Engineer: The target is a YCII-related domain-containing protein from Micrococcales, possibly a single domain of it. The site spans helices and neighbouring loops and strands.

The target sequence is MIAVIASFTDDPARLELRPRHRERLVELHEQGLVVAAGPFGDQSGSLVLFDTDDLDEVRAAIDADPYYSAPGVTVETIQPWSIIAGAIG

The starting nanobody is QLQLVESGGGLVQAGGSLRLSCTASGSTLREGWFRQGPGKEREFVAVIFVKSGTTYYVDSVKGRFTISRDNAKNTLYLQMNSLKSEDTAVYYCAAKDLYYRGYAYWGKGTRVTVSS

Predicted structure:
């Protein structure tokens, strides 16, 4: 799996794009590319877990989503991640 | 058990075209093409989501390669146009099924060689 962490600042463009971004995350989850996604508790950023080991597949999905290019959104981390304990999904 | 069988690889001149096929024996959520060039790690090329028809590509193939699927035949395609020597690789089809995490199923690969 690959973890993507984004950070947010206050910007109207981010909030305008957020509803469609959330719809895309639900679609990708239903289609087996996203394991789980959501904001941090303080709303300062987000975590998305992708069901692939290929960084280029994740970058392609990010590039297809205008939210990740919006003012007020910064992609901080794209990193391989593995479960060693517990379960997700 | 899901089985994937590739075909369509071969030798082609730079600037030429080639079409790869992959047949799947079961239901999938998404299907992709990957490639491994000489001395390189396997890399993502393209994916199609079976239900929506949405596609993603690695940047190096955008505008040259087209992934598609014939749902009636359970057949995945990769149309490769304007081929370059750096496209030389073994091409693999892979599938995410309904149950297993990730691309749990892989074909044996088909070789594509692009000559100058």
């Amino acid at each position: 799996m690959i973890a993507v962490i984004a950070s947010f600042t206050d910007d109207p463009a981010r909030l305008e794009l957020r509803p469609r971004h959330r719809e895309r995350l639900v679609e990708l989850h239903e289609q087996g590319l996203v394991v789980a996604a959501g904001p941090f508790g303080d709303q300062s950023g987000s975590l998305v877990l992708f069901d692939t080991d290929d960084l280029d597949e994740v970058r392609a999905a990010i590039d297809a989503d205008p939210y990740y290019s919006a003012p007020g959104v910064t992609v901080e981390t794209i990193q391989p991640w593995s479960i060693i304990a517990g379960a997700i999904g | 058990q899901l089985q994937l069988v590739e075909s369509g690889g071969g030798l082609v001149q730079a600037g030429g075209s080639l079409r790869l096929s992959c047949t799947a024996s079961g239901s999938t959520l998404r299907e992709g093409w990957f490639r491994q060039g000489p001395g390189k790690e396997r890399e993502f090329v393209a994916v199609i989501f079976v239900k929506s028809g949405t596609t993603y590509y690695v940047d190096s193939v955008k505008g040259r390669f087209t992934i598609s699927r014939d749902n009636a035949k359970n057949t995945l395609y990769l149309q490769m146009n304007s081929l370059k020597s750096e496209d030389t690789a073994v091409y693999y089809c892979a599938a995410k099924d309904l149950y297993y995490r990730g691309y749990a199923y892989w074909g044996k690969g088909t070789r594509v060689t692009v000559s100058s």

Analyst: All structures and outcomes here are computed, not measured, with each effect resting on a model's assessment of the interface. Numbering is sequential along each chain and follows no antibody scheme.

Engineer: How would you classify the effect of the binder substitution Arg101Gly on binding: increased, decreased or unchanged?

Analyst: Greatly decreased, by prediction. Arg101 rests against target Met1, Val35 and Asp51 and hydrogen-bonds to the Ile88 backbone. Glycine has no side chain to reach them, and the variant cannot be placed reliably.

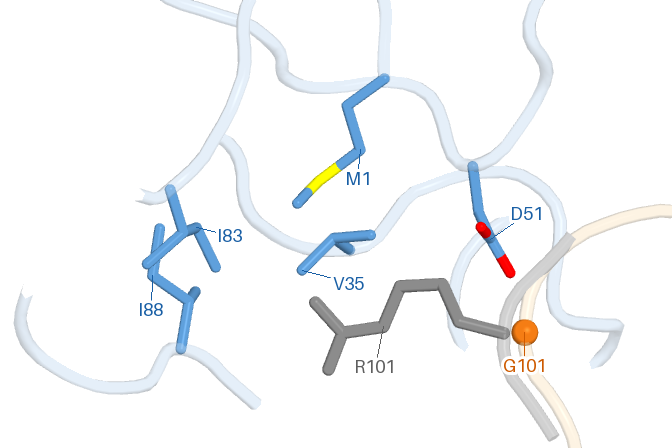
Arg101Gly near target Met1, Val35, Asp51 and Ile88, with the old side chain gray, the new residue orange and the target blue. Dashes in these pictures mark polar contacts in a single prediction; the text follows the consensus of the predictions, so the two can differ.

Engineer: Does Phe49Ser weaken binding?

Analyst: Yes, the predicted loss is large. Phe49 lies against target Leu28, Gln31 and Leu33. Small, polar serine probably leaves that largely greasy patch uncovered, and no dependable binding mode emerges.

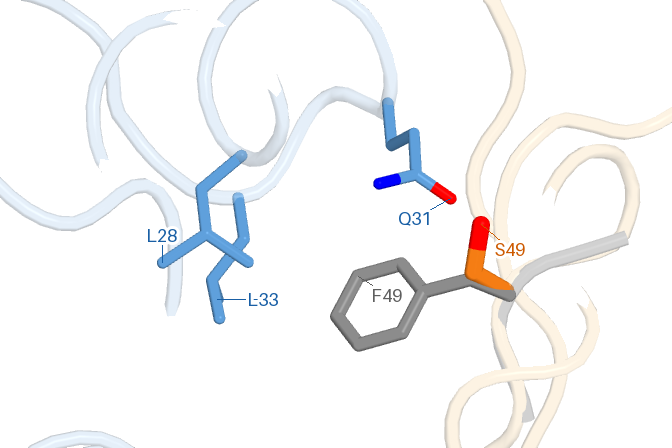
Phe49Ser overlaid on the earlier pose, beside target Leu28, Gln31 and Leu33.

Engineer: Is Arg30Tyr likely to make the binder stickier?

Analyst: No, it is predicted to be far less sticky. Arg30 hydrogen-bonds to the target backbone at Gly32 and Asp51, touches Leu33 and forms a salt bridge with Glu57. Tyrosine lacks arginine's charge and array of donors, which may explain the uncertain placement.

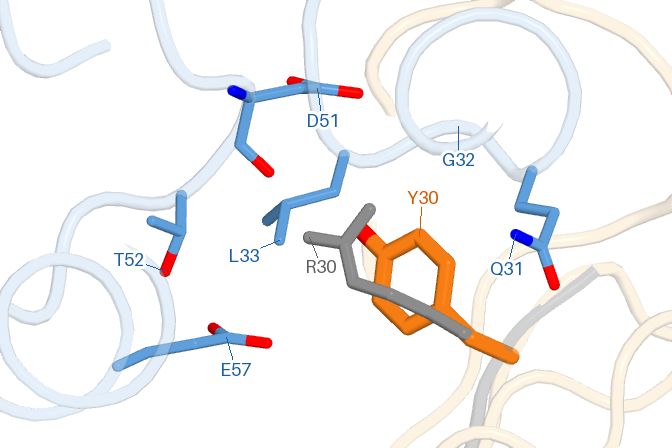
Arg30Tyr overlaid on the earlier pose, near target Gly32, Asp51 and Glu57.

Engineer: How would you classify Val47Arg + Arg101Met?

Analyst: Predicted binding is sharply decreased, with no convincing complex. Methionine cannot reproduce arginine's hydrogen bond to target Ile88, while Val47, which only grazes target Glu57, becomes long and charged. Either substitution could be responsible.

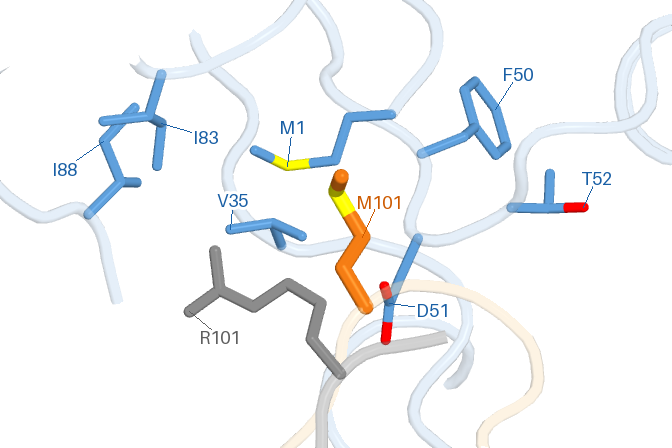
Arg101Met overlaid on the earlier pose, near target Val35, Asp51 and Ile88.

Engineer: Does Val47Tyr + Tyr56Trp weaken binding?

Analyst: Yes, severely in the model, which finds no reliable arrangement. Tyr56 sits against target Leu28, Ala60, Ala61 and Ala64. Both substitutions add bulk, so crowding is plausible, but their effects cannot be separated.

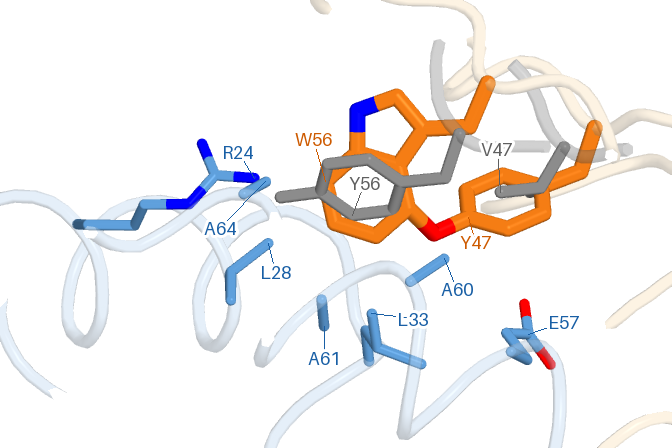
Val47Tyr + Tyr56Trp near target Leu28, Glu57, Ala60, Ala61 and Ala64.

Engineer: Is Arg30Ser + Tyr56Trp likely to be stickier?

Analyst: No, much weaker binding is expected, and the placement is doubtful. Serine cannot supply the salt bridge to target Glu57, and tryptophan may fit the target's alanines poorly. Again, neither substitution is isolated.

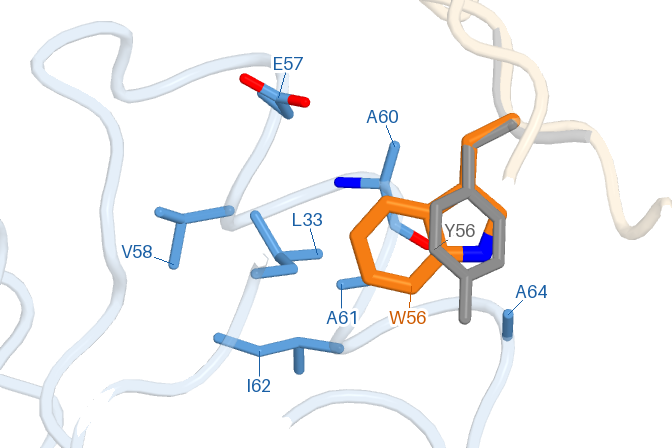
Tyr56Trp overlaid on the earlier pose, beside target Ala60, Ala61 and Ala64.

Engineer: Does Tyr56Ser leave binding increased, decreased or unchanged?

Analyst: Greatly decreased in the prediction, with no settled pose. The target's small alanines offer a shallow helical surface that a ring can cover, and serine is probably too short to do so.

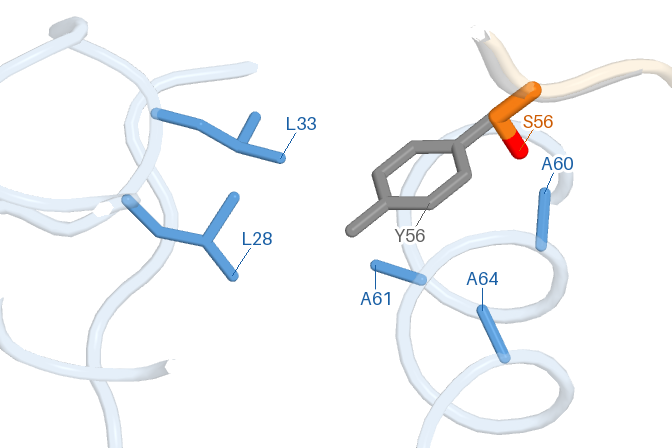
Tyr56Ser overlaid on the earlier pose, near target Leu28, Ala60, Ala61 and Ala64.

Engineer: Does Leu29His + Tyr103Lys weaken binding?

Analyst: Yes, modelled binding falls steeply and the complex becomes uncertain. Leu29 originally touches target Gln31, while Tyr103 leans on and hydrogen-bonds to target Glu57. Lysine could complement that acid, but charge may not replace shape. The histidine could equally be at fault.

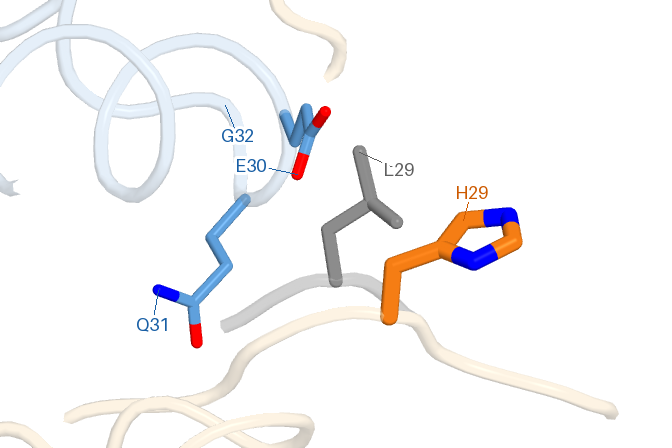
Leu29His overlaid on the earlier pose, beside target Glu30, Gln31 and Gly32.

Engineer: Is Lys51Met likely to make the binder stickier?

Analyst: Yes, it is predicted to be stickier, and it replaces the starting nanobody as the working design. Neither lysine nor methionine holds a steady target contact here, so the contacts do not explain the gain.

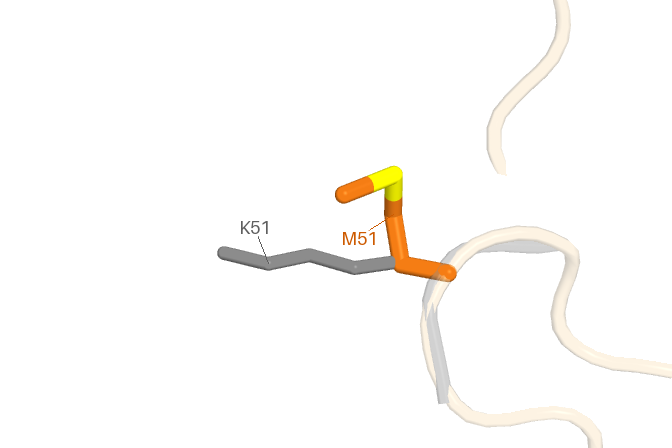
Lys51Met, with no target residue close enough to draw.

Engineer: On that background, how would you classify Tyr56Arg + Arg101Lys?

Analyst: Computed binding is greatly decreased, without a trustworthy pose. Arginine brings charge to a position facing the target's alanines. Lysine keeps the charge at binder position 101 but may miss the backbone of target Ile88. Either could hurt.

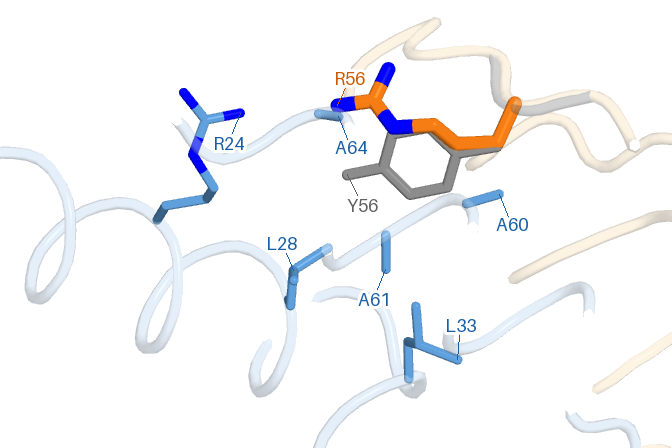
Tyr56Arg overlaid on the earlier pose, near target Ala60, Ala61 and Ala64.

Engineer: Does Ser52Asp + Leu98Pro weaken binding?

Analyst: No, it strengthens predicted binding, and both substitutions join the working design. Aspartate, like serine, hydrogen-bonds to target Gln31, though it sits near the similarly charged target Glu27. Binder position 98 has no steady contact before or after. Proline might stiffen its loop, but this trial cannot assign credit.

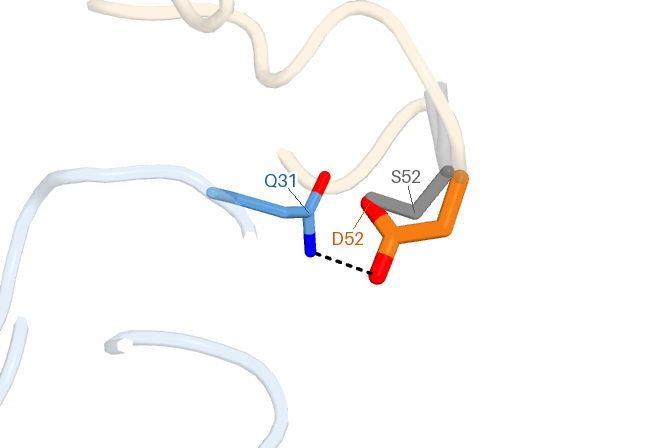
Ser52Asp beside target Gln31.

Engineer: Is Phe49Leu likely to make it stickier?

Analyst: Yes, stickier by prediction, so it is carried forward. Leucine keeps the contact with target Gln31 but gives up Leu28 and Leu33. Meanwhile, the backbones of binder Met51 and Asp52 gain hydrogen bonds to Gln31, and binder Tyr56 reaches target Leu33. A smaller side chain that, unlike serine, stays hydrophobic may let its neighbours settle closer.

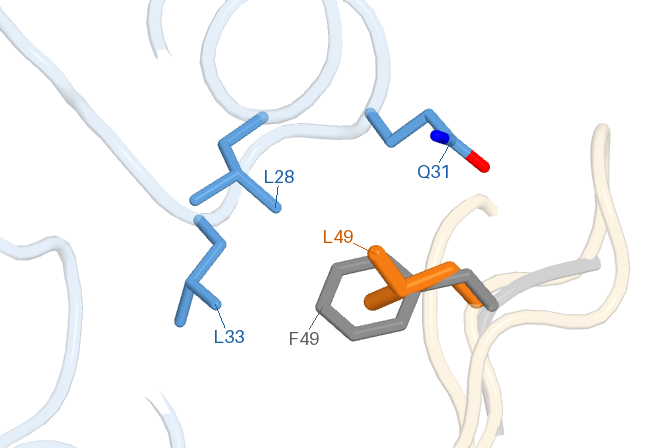
Phe49Leu near target Leu28, Gln31 and Leu33.

Engineer: Is binding increased, decreased or unchanged with Val47Pro?

Analyst: Sharply decreased in the model, with no reliable placement. Valine's glancing contact with target Glu57 hardly explains that. Proline may distort the framework strand, and since the arginine and tyrosine variants also fare badly, albeit in pairs, valine could have a structural role.

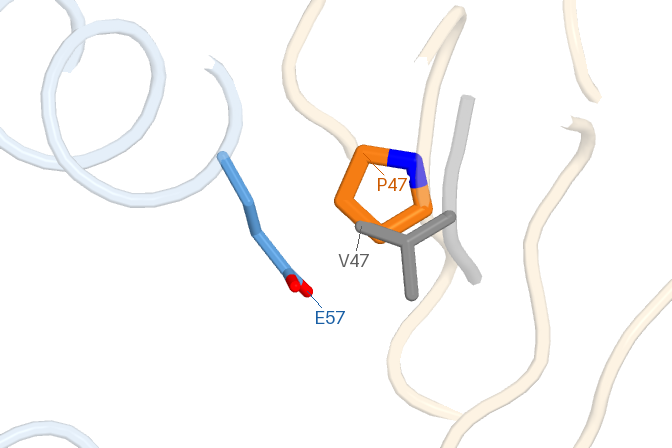
Val47Pro beside target Glu57.

Engineer: Does Lys96Leu weaken binding?

Analyst: Yes, by a large predicted margin. Both side chains touch target Gly32, but binder Arg101 loses its hydrogen bond to the backbone of target Ile88. Lysine may help position the loop that carries Arg101.

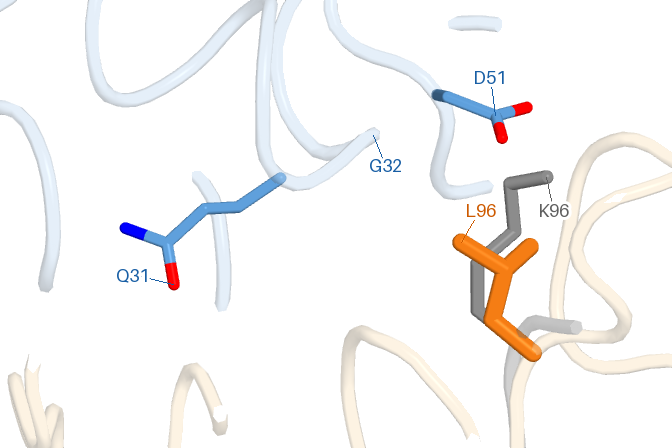
Lys96Leu near target Gln31, Gly32 and Asp51.

Engineer: Is Tyr99Glu likely to make the binder stickier?

Analyst: No, predicted binding is about the same. Neither residue engages the target consistently, which fits a tolerant position. The working design keeps tyrosine.

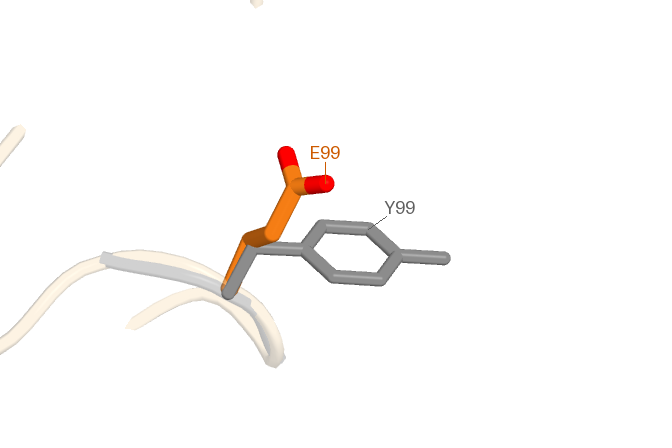
Tyr99Glu, with no target residue near enough to show.

Engineer: How would you classify Asp52Thr?

Analyst: Expected binding is greatly decreased. Threonine still hydrogen-bonds to target Gln31, but this position's backbone bond and packing there disappear, as does binder Tyr56's contact with target Leu33. Those losses apparently outweigh any relief from repulsion by target Glu27.

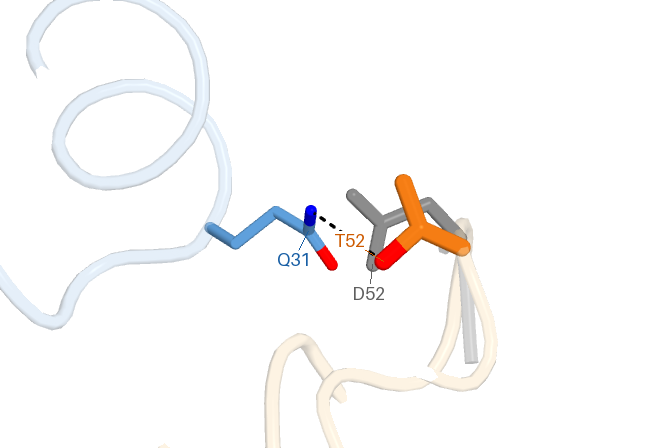
Asp52Thr beside target Gln31.

Engineer: Does Arg30Phe weaken binding?

Analyst: Yes, the computed drop is large, and no credible pose remains. Phenylalanine's ring can neither pair with the charge of target Glu57 nor donate hydrogen bonds to the target backbone. As with tyrosine, bulk seems no replacement for arginine's chemistry.

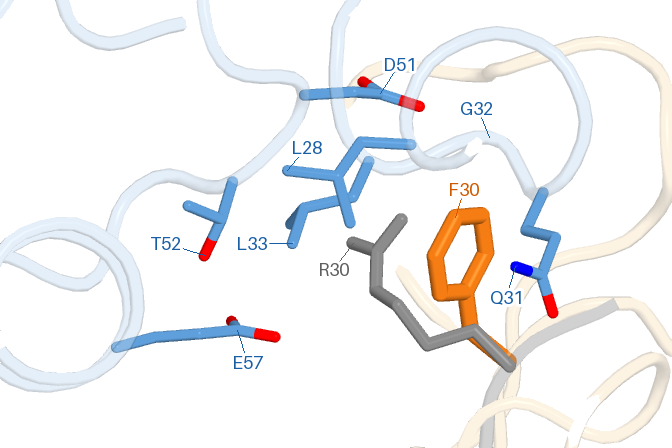
Arg30Phe overlaid on the earlier pose, near target Gly32, Asp51 and Glu57.

Engineer: Is Arg30Gln likely to be stickier?

Analyst: No, far less sticky in the prediction. Glutamine only brushes target Gln31, Gly32, Leu33 and Glu57. Binder Phe34 also loses target Asp54, and binder Tyr56 loses target Leu33. Polarity without arginine's reach and charge appears insufficient.

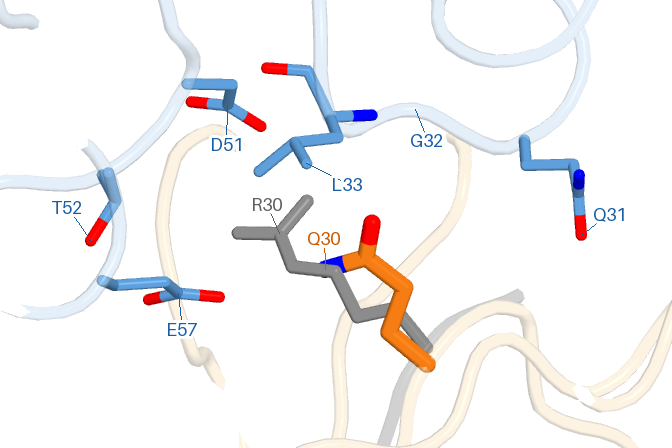
Arg30Gln near target Gln31, Gly32, Leu33 and Glu57.

Engineer: Which design is best overall?

Analyst: The one carrying Phe49Leu + Lys51Met + Ser52Asp + Leu98Pro. It is predicted to bind far better than the start, with moderate confidence in its interface.

Its sequence is QLQLVESGGGLVQAGGSLRLSCTASGSTLREGWFRQGPGKEREFVAVILVMDGTTYYVDSVKGRFTISRDNAKNTLYLQMNSLKSEDTAVYYCAAKDPYYRGYAYWGKGTRVTVSS

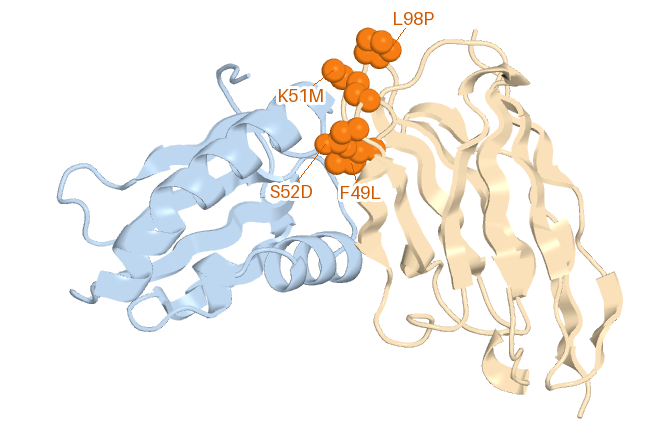
The whole final complex, with the target pale blue, the binder pale orange and side chains that differ from the start as orange spheres.

Engineer: What does this target want from a binder?

Analyst: The predictions favor arginine at binder position 30, reaching target Glu57 and the nearby backbone, and at 101, reaching the backbone of target Ile88 with apparent support from binder Lys96. They favor tyrosine at 56 over the target's alanine patch. Around target Gln31, they prefer a medium-sized hydrophobic residue at 49 and aspartate at 52, with the binder backbone close enough to hydrogen-bond.

They argue against replacing either arginine, shrinking positions 49 or 56 to serine, or introducing proline at 47, threonine at 52 or leucine at 96. Even a substitution that keeps its own contact can cost a neighbour's.